Researcher: The target is a cupin domain-containing protein from Flavobacterium: MFKEILQKLENAANPVAQVVQNTSCSKVLVIAFKKGMILKEHKTDVSAKLLVIKGNVIYKEENQQKELFLYDEQEIPVAVLHSVEALEDSLCLLFKG

The starting design is a 93-residue minibinder: MNPYYARLPKDEFIKMTKDYYDEVGSPRGKRVILELAKVVEKSPEGKFIFKDLLQIARELAKKNGVSDKVFEQIKDMLENVRLMHWAFSDDPQ

Predicted complex (target, then binder):
Amino acid sequence: MFKEILQKLENAANPVAQVVQNTSCSKVLVIAFKKGMILKEHKTDVSAKLLVIKGNVIYKEENQQKELFLYDEQEIPVAVLHSVEALEDSLCLLFKG
Amino acid sequence: MNPYYARLPKDEFIKMTKDYYDEVGSPRGKRVILELAKVVEKSPEGKFIFKDLLQIARELAKKNGVSDKVFEQIKDMLENVRLMHWAFSDDPQ
Repeated sequence: MFKEILQKLENAANPVAQVVQNTSCSKVLVIAFKKGMILKEHKTDVSAKLLVIKGNVIYKEENQQKELFLYDEQEIPVAVLHSVEALEDSLCLLFKG
Repeated sequence: MNPYYARLPKDEFIKMTKDYYDEVGSPRGKRVILELAKVVEKSPEGKFIFKDLLQIARELAKKNGVSDKVFEQIKDMLENVRLMHWAFSDDPQ
């Protein structure tokens, strides 16, 4: 529930994740950021899609970066190093797989 | 699958504990996290079961005189680490 993640974020120093849906066919998380928080550089084992539902973030790959605004979507390919930095308080959905 | 039996890769766990150790505001709590990372680093194992990491953290918390409140902060940090790993892994849960 989004109320729960916002409560956890209130006292966090780093982005907080919560499961929105986890079935055999659908795995969705929400990731919450305060302004300036960074989901630090990592790779994904499965493809994913990031959707901004509040605020705005910078999506960074090895050689490029892109600012994502409200309702922008970003595909995250398998095995590519990436990071996400929040320019404002932000919520992103992550669709795994 | 029960998330307590999730398997976390050694190198990813060490990296994430370094990134997330500020979630714990107590100096003794931070020492537990650093000691946990050292225990994991020294192990020959390449992956760790989350339940076992929690047990080691509990033992280290007792050794360092960490309060129940601070231990709950450590557990919360480790749970967020597990969930962030699951978010980007091919693990089923």

Where do they meet?

Modeller: Binder helix 1 meets the target's loops around N14 and K40. Helix 4 lies across strands bearing target A17, L29 and L94, and the following loop reaches target D45. All structures and binding effects here are computed, not measured.

Researcher: Binder A87 rests against target L29. With the start as our reference, how would affinity compare after A87L?

Modeller: It is predicted to be lower, and no reliable binding arrangement emerges. Leucine probably needs more room than this spot offers.

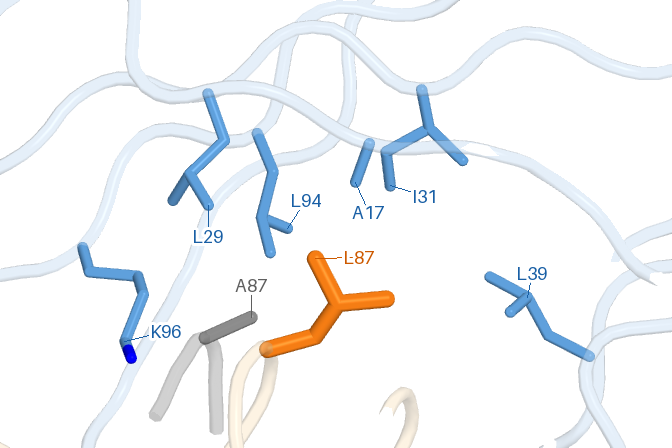
A87L near target L29, I31 and L94, with the old side chain gray, the new one orange and target residues blue. Throughout, dashed lines are the polar contacts of just the one model drawn; the text counts only contacts that most of the models share.

Researcher: Binder E23 touches target A12 and A13, and hydrogen-bonds to N14 and the backbone of A13 and N14. Does E23D make the binder less effective?

Modeller: No, it is predicted to be far more effective and becomes the reference. Aspartate keeps those bonds and sits against target A13 and N14, although binder D19 loses its salt bridge to target K40. The shorter side chain may hold the loop with less flexibility to give up.

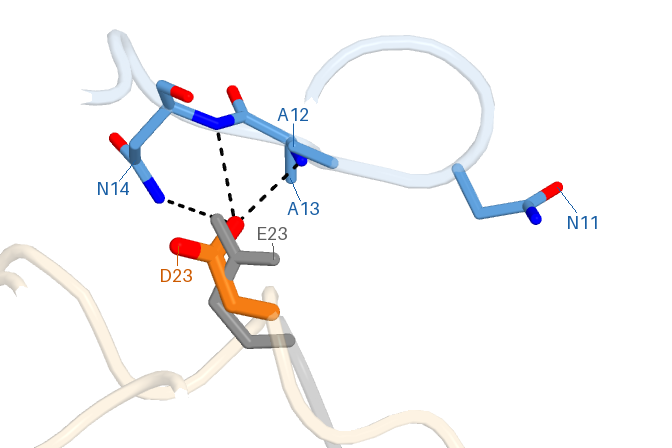
E23D beside target A12, A13 and N14.

Researcher: Binder D90 lies against target D45, a like charge. Would the D90P mutant bind more weakly or more strongly?

Modeller: More weakly, the prediction says. Proline touches target D45 and V46, and binder D91 gains salt bridges to target K27 and K96. But binder M84 loses target P15 and V16, and binder F88 loses target L39. Proline's rigidity may unsettle helix 4.

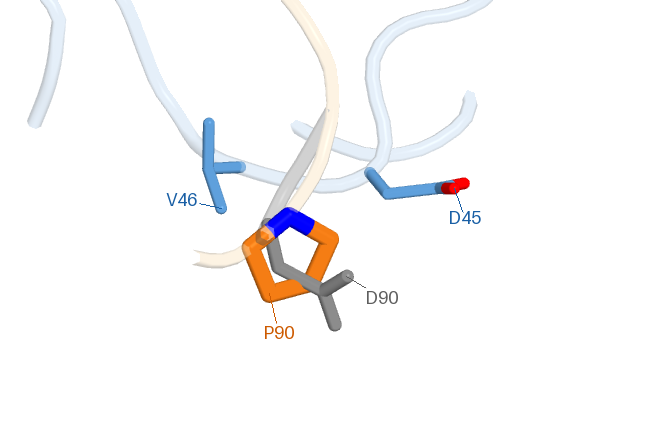
D90P beside target D45 and V46.

Researcher: Binder W86 contacts target N22, K27 and L29, and its backbone bonds to K96. Does W86Y, together with D90S beside target D45, weaken or strengthen binding?

Modeller: The pair strengthens predicted binding, and both carry forward. Tyrosine keeps the backbone bond, meets target V19, L29 and K96, and hydrogen-bonds to N22. Serine's backbone bonds to target D45, and binder F88 gains target I31. A better ring fit and less charge repulsion could both help, but their shares can't be separated.

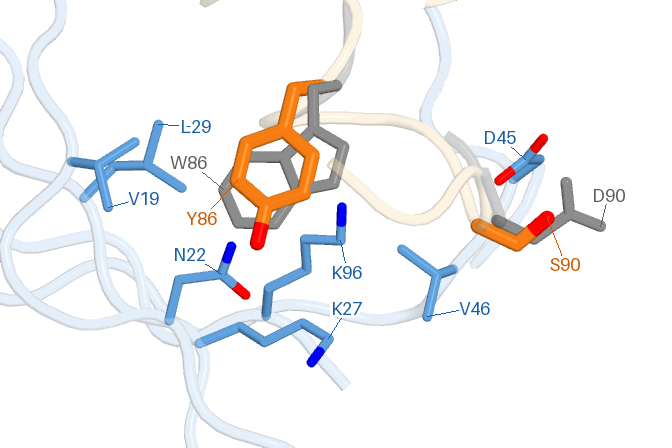
W86Y and D90S with target V19, N22, L29, D45 and K96.

Researcher: Binder G25, in a loop, has no lasting target contact. Imagine changing only that, to G25S. How does affinity compare?

Modeller: Computed affinity is roughly unchanged, so the reference keeps glycine. Serine makes no lasting contact either.

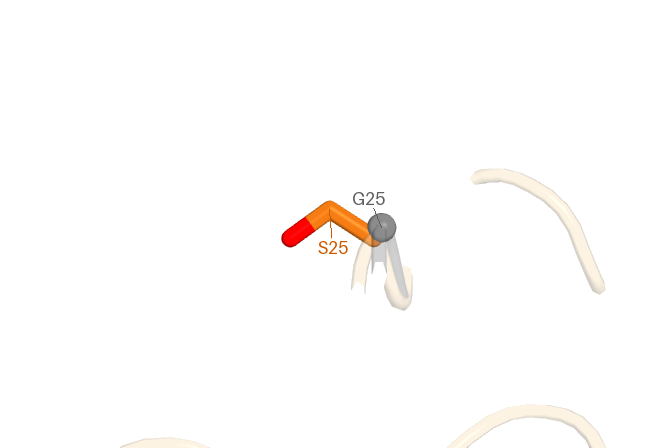
G25S, with no target residue near enough to draw.

Researcher: Binder M1 also lacks a consistent partner on the target. Does M1S make binding less effective?

Modeller: No, more effective in the prediction, and it joins the reference. Serine doesn't engage the target either, so the contacts leave this gain unexplained.

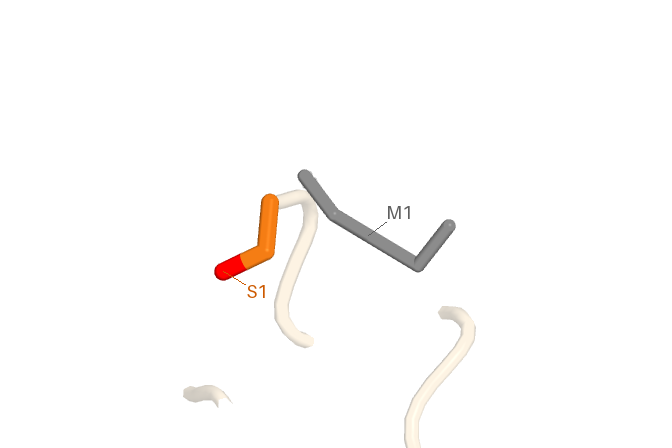
M1S, with no target residue near enough to draw.

Researcher: Back at the unengaged binder G25, would G25K bind more weakly or more strongly?

Modeller: More strongly, as modelled, and the reference takes it up. Lysine only grazes target N11, A12 and A13, while binder S90 adds a hydrogen bond to target D45. The benefit may be indirect.

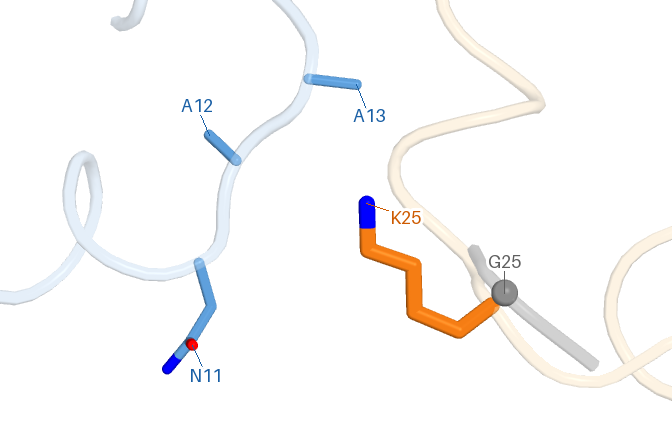
G25K near target N11, A12 and A13.

Researcher: Binder D19 leans on target K40 and bonds to it through its own backbone. Does D19Y weaken or strengthen binding?

Modeller: It weakens predicted binding. Tyrosine still touches target K40, but its backbone bond moves to target N14. Hydrogen bonds from binder K15 to target E41 and from the binder's S90 side chain to target D45 disappear. A small acid probably suits this lysine-rich spot better than a ring.

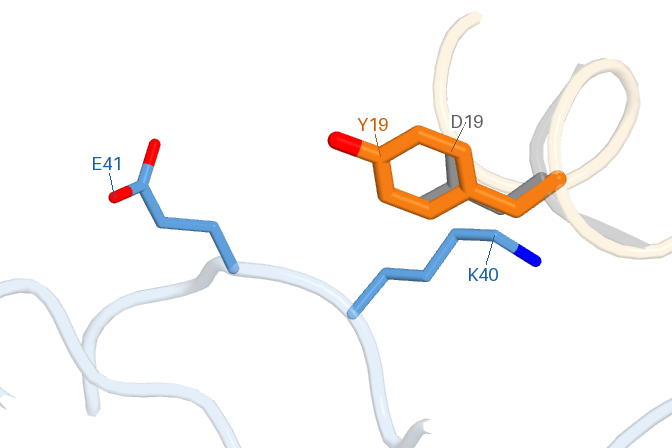
D19Y beside target K40 and E41.

Researcher: Binder N80 hydrogen-bonds to the target backbone at P15 and A17 and touches V16. The backbone of binder S89 bonds to target K96. How would a mutant with N80V and S89N compare?

Modeller: Its expected affinity is far lower, with no dependable placement on the target. Valine's side chain cannot make asparagine's hydrogen bonds, a plausible cause, though neither change is isolated here.

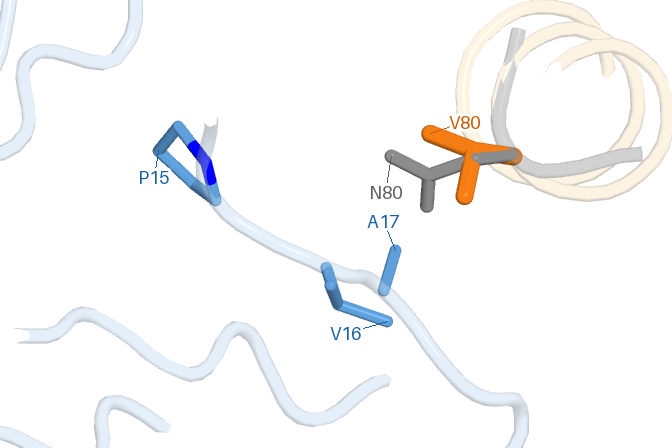
N80V laid onto the earlier design's pose, beside target P15, V16 and A17.

Researcher: Binder Y86 lies against target V19, L29 and K96 and bonds to N22. Does Y86S make the binder less effective?

Modeller: Yes, by prediction. Serine keeps the backbone bond to target K96 and finds a hydrogen bond to K27, but the ring's packing is gone, and binder F88 loses target I31. The new bond apparently cannot replace a broad aromatic surface.

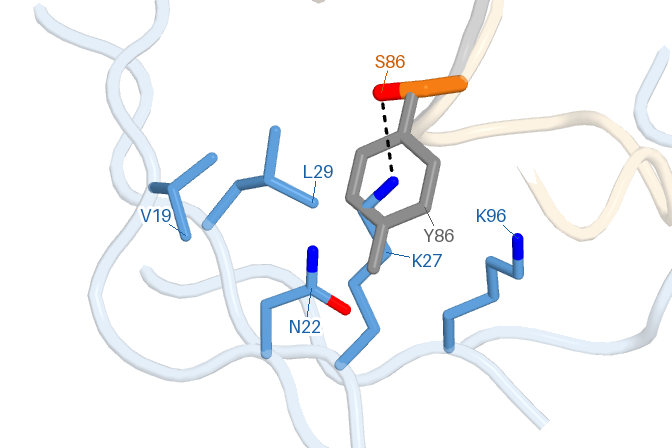
Y86S among target V19, N22, K27, L29 and K96.

Researcher: Binder F88 nestles among target I31, L39, H42, T44, H82 and L94, with its backbone bonded to T44 and D45. Would F88L bind more weakly or more strongly?

Modeller: Far more weakly, as computed. Leucine retains only the packing against target H42 and T44 and the backbone bond to D45. Although hydrophobic, it seems too small to fill this pocket.

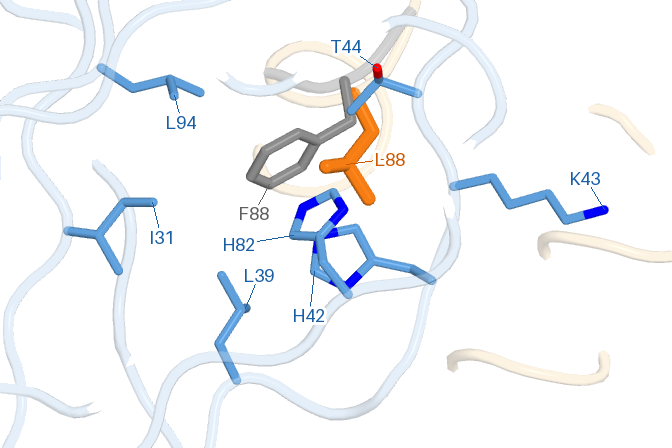
F88L among target I31, L39, H42, T44, H82 and L94.

Researcher: Binder N80 bridges the backbone of target P15 and A17. Does N80T weaken or strengthen binding?

Modeller: It greatly weakens modelled binding. Threonine loses both bonds and only brushes target P15 and V16, while binder M84 loses target V16. Polarity alone seems insufficient without the reach of asparagine's amide, which can both donate and accept hydrogen bonds.

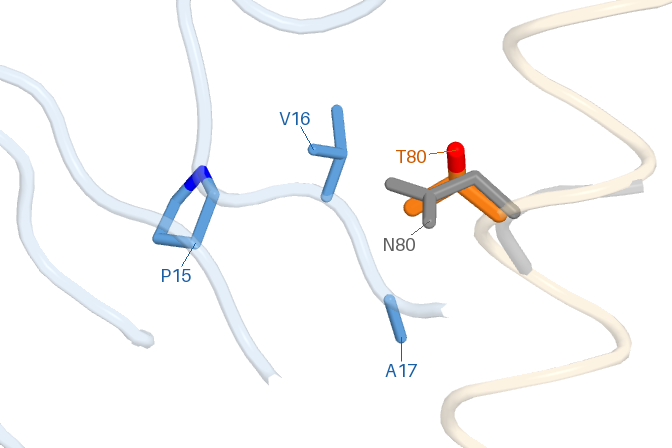
N80T beside target P15, V16 and A17.

Researcher: Binder K25 skims target N11 to A13, and binder F88 occupies the pocket by target H42 and L94. What happens to affinity with K25W and F88D together?

Modeller: It is predicted to fall far below the reference, and no trustworthy complex results. Putting a charge in the ring's pocket is the likelier cause, but the tryptophan may contribute.

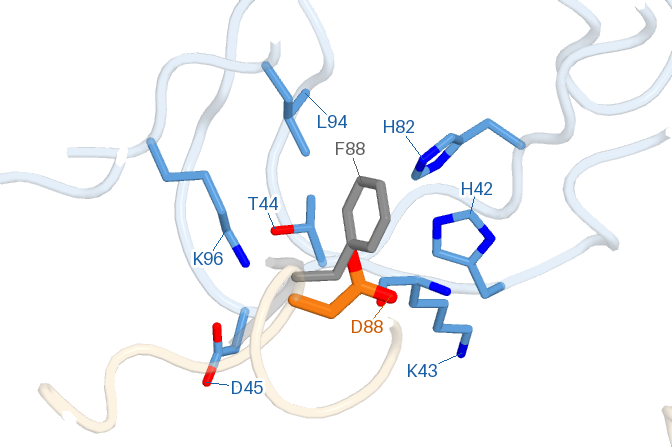
F88D near target H42, T44, H82 and L94.

Researcher: Binder M84 presses against target P15, V16, A17 and L39. Does M84D make binding less effective?

Modeller: Yes, far less in the prediction, which finds no convincing bound position. Those neighbours are nonpolar, so burying a carboxylate among them is probably costly.

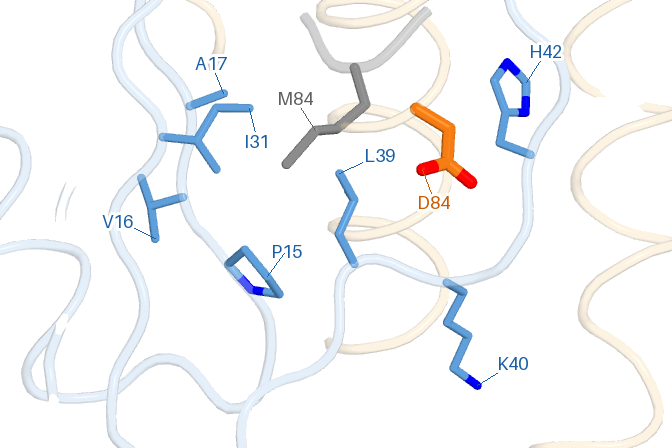
M84D among target P15, V16, A17 and L39.

Researcher: Binder D23 bonds to target A13 and N14, while binder Y86 covers target V19 and L29. Would D23N with Y86S bind more weakly or more strongly?

Modeller: Far more weakly, according to the prediction, with the placement left uncertain. Y86S alone has a smaller cost, which suggests that aspartate's charge helps it hold the loop's backbone. D23N isn't seen alone, however.

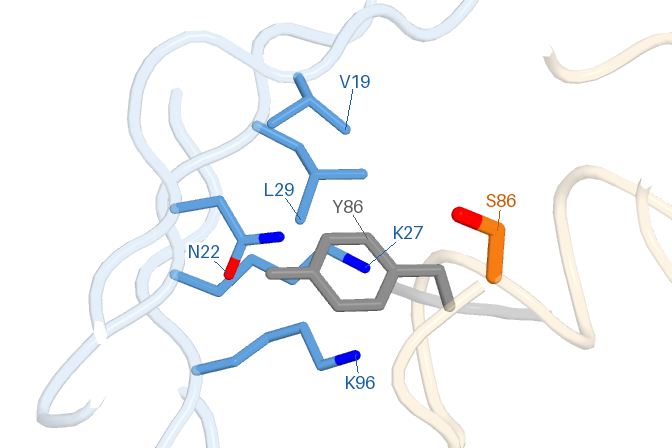
Y86S near target V19, N22, L29 and K96.

Researcher: At binder D19, against target K40, does D19W weaken or strengthen binding?

Modeller: It weakens computed binding. Tryptophan still touches target K40, and its backbone bonds to N14. Binder Y20 gains a bond to target P15, but binder K15 loses its bond to target E41. As with tyrosine, added bulk and lost charge may shift helix 1.

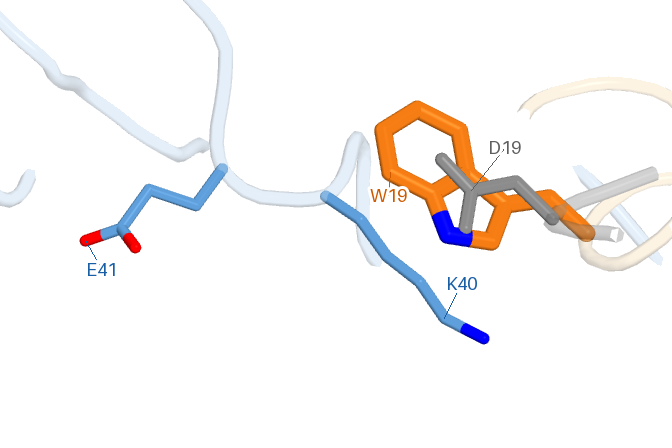
D19W beside target K40 and E41.

Researcher: Binder S90 bonds to target D45 through both backbone and side chain. How would S90Y compare with the reference?

Modeller: Its predicted affinity is far lower. Tyrosine rests on target D45 and V46 without either bond. Binder Y86 loses target V19, and binder F88 loses target I31 and H82, although binder D91 gains a salt bridge to target K96. The ring may pull the end of helix 4 out of place.

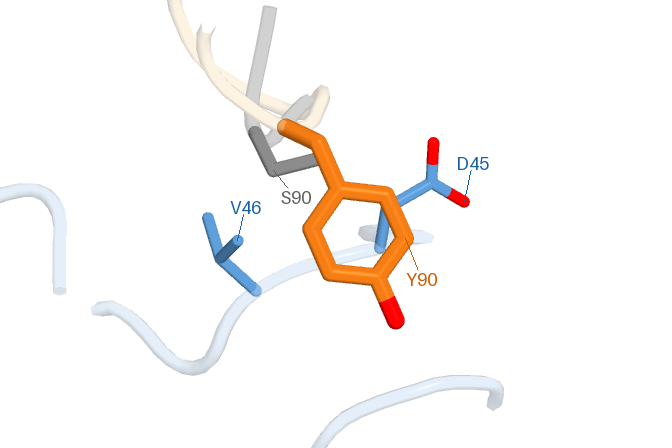
S90Y beside target D45 and V46.

Researcher: Which design comes out best overall?

Modeller: The one carrying M1S, E23D, G25K, W86Y and D90S. It is predicted to bind far better than the start, with a confidently modelled interface: SNPYYARLPKDEFIKMTKDYYDDVKSPRGKRVILELAKVVEKSPEGKFIFKDLLQIARELAKKNGVSDKVFEQIKDMLENVRLMHYAFSSDPQ

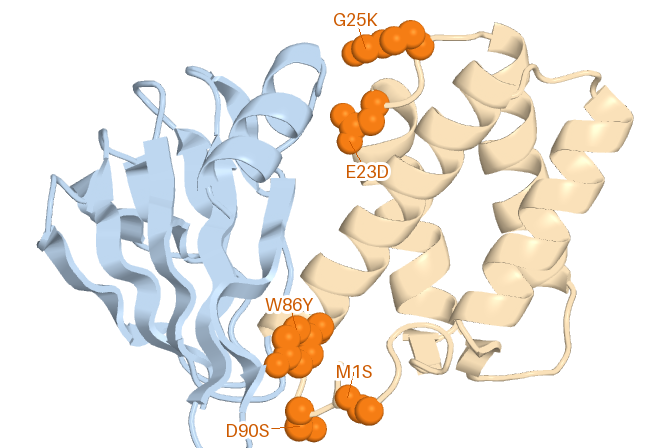
The final complex, with the target pale blue, the binder pale orange and side chains that differ from the start as orange spheres.

Researcher: What does this target want from a binder?

Modeller: On binder helix 4, the predictions favor an amide at 80 to pair with the target backbone, a nonpolar methionine at 84, an aromatic ring at 86, a small residue at 87 and a pocket-filling phenylalanine at 88. Around that core they favor short polar side chains: aspartate at 19 and 23, and serine at 90. Binder S1 and K25 help for less clear reasons.

They disfavor large rings at 19 or 90, proline at 90, extra bulk at 87, an acid in the nonpolar core, and losing the amide at 80 or the rings at 86 and 88. In these mutants, new salt bridges at the edge don't make up for lost core packing.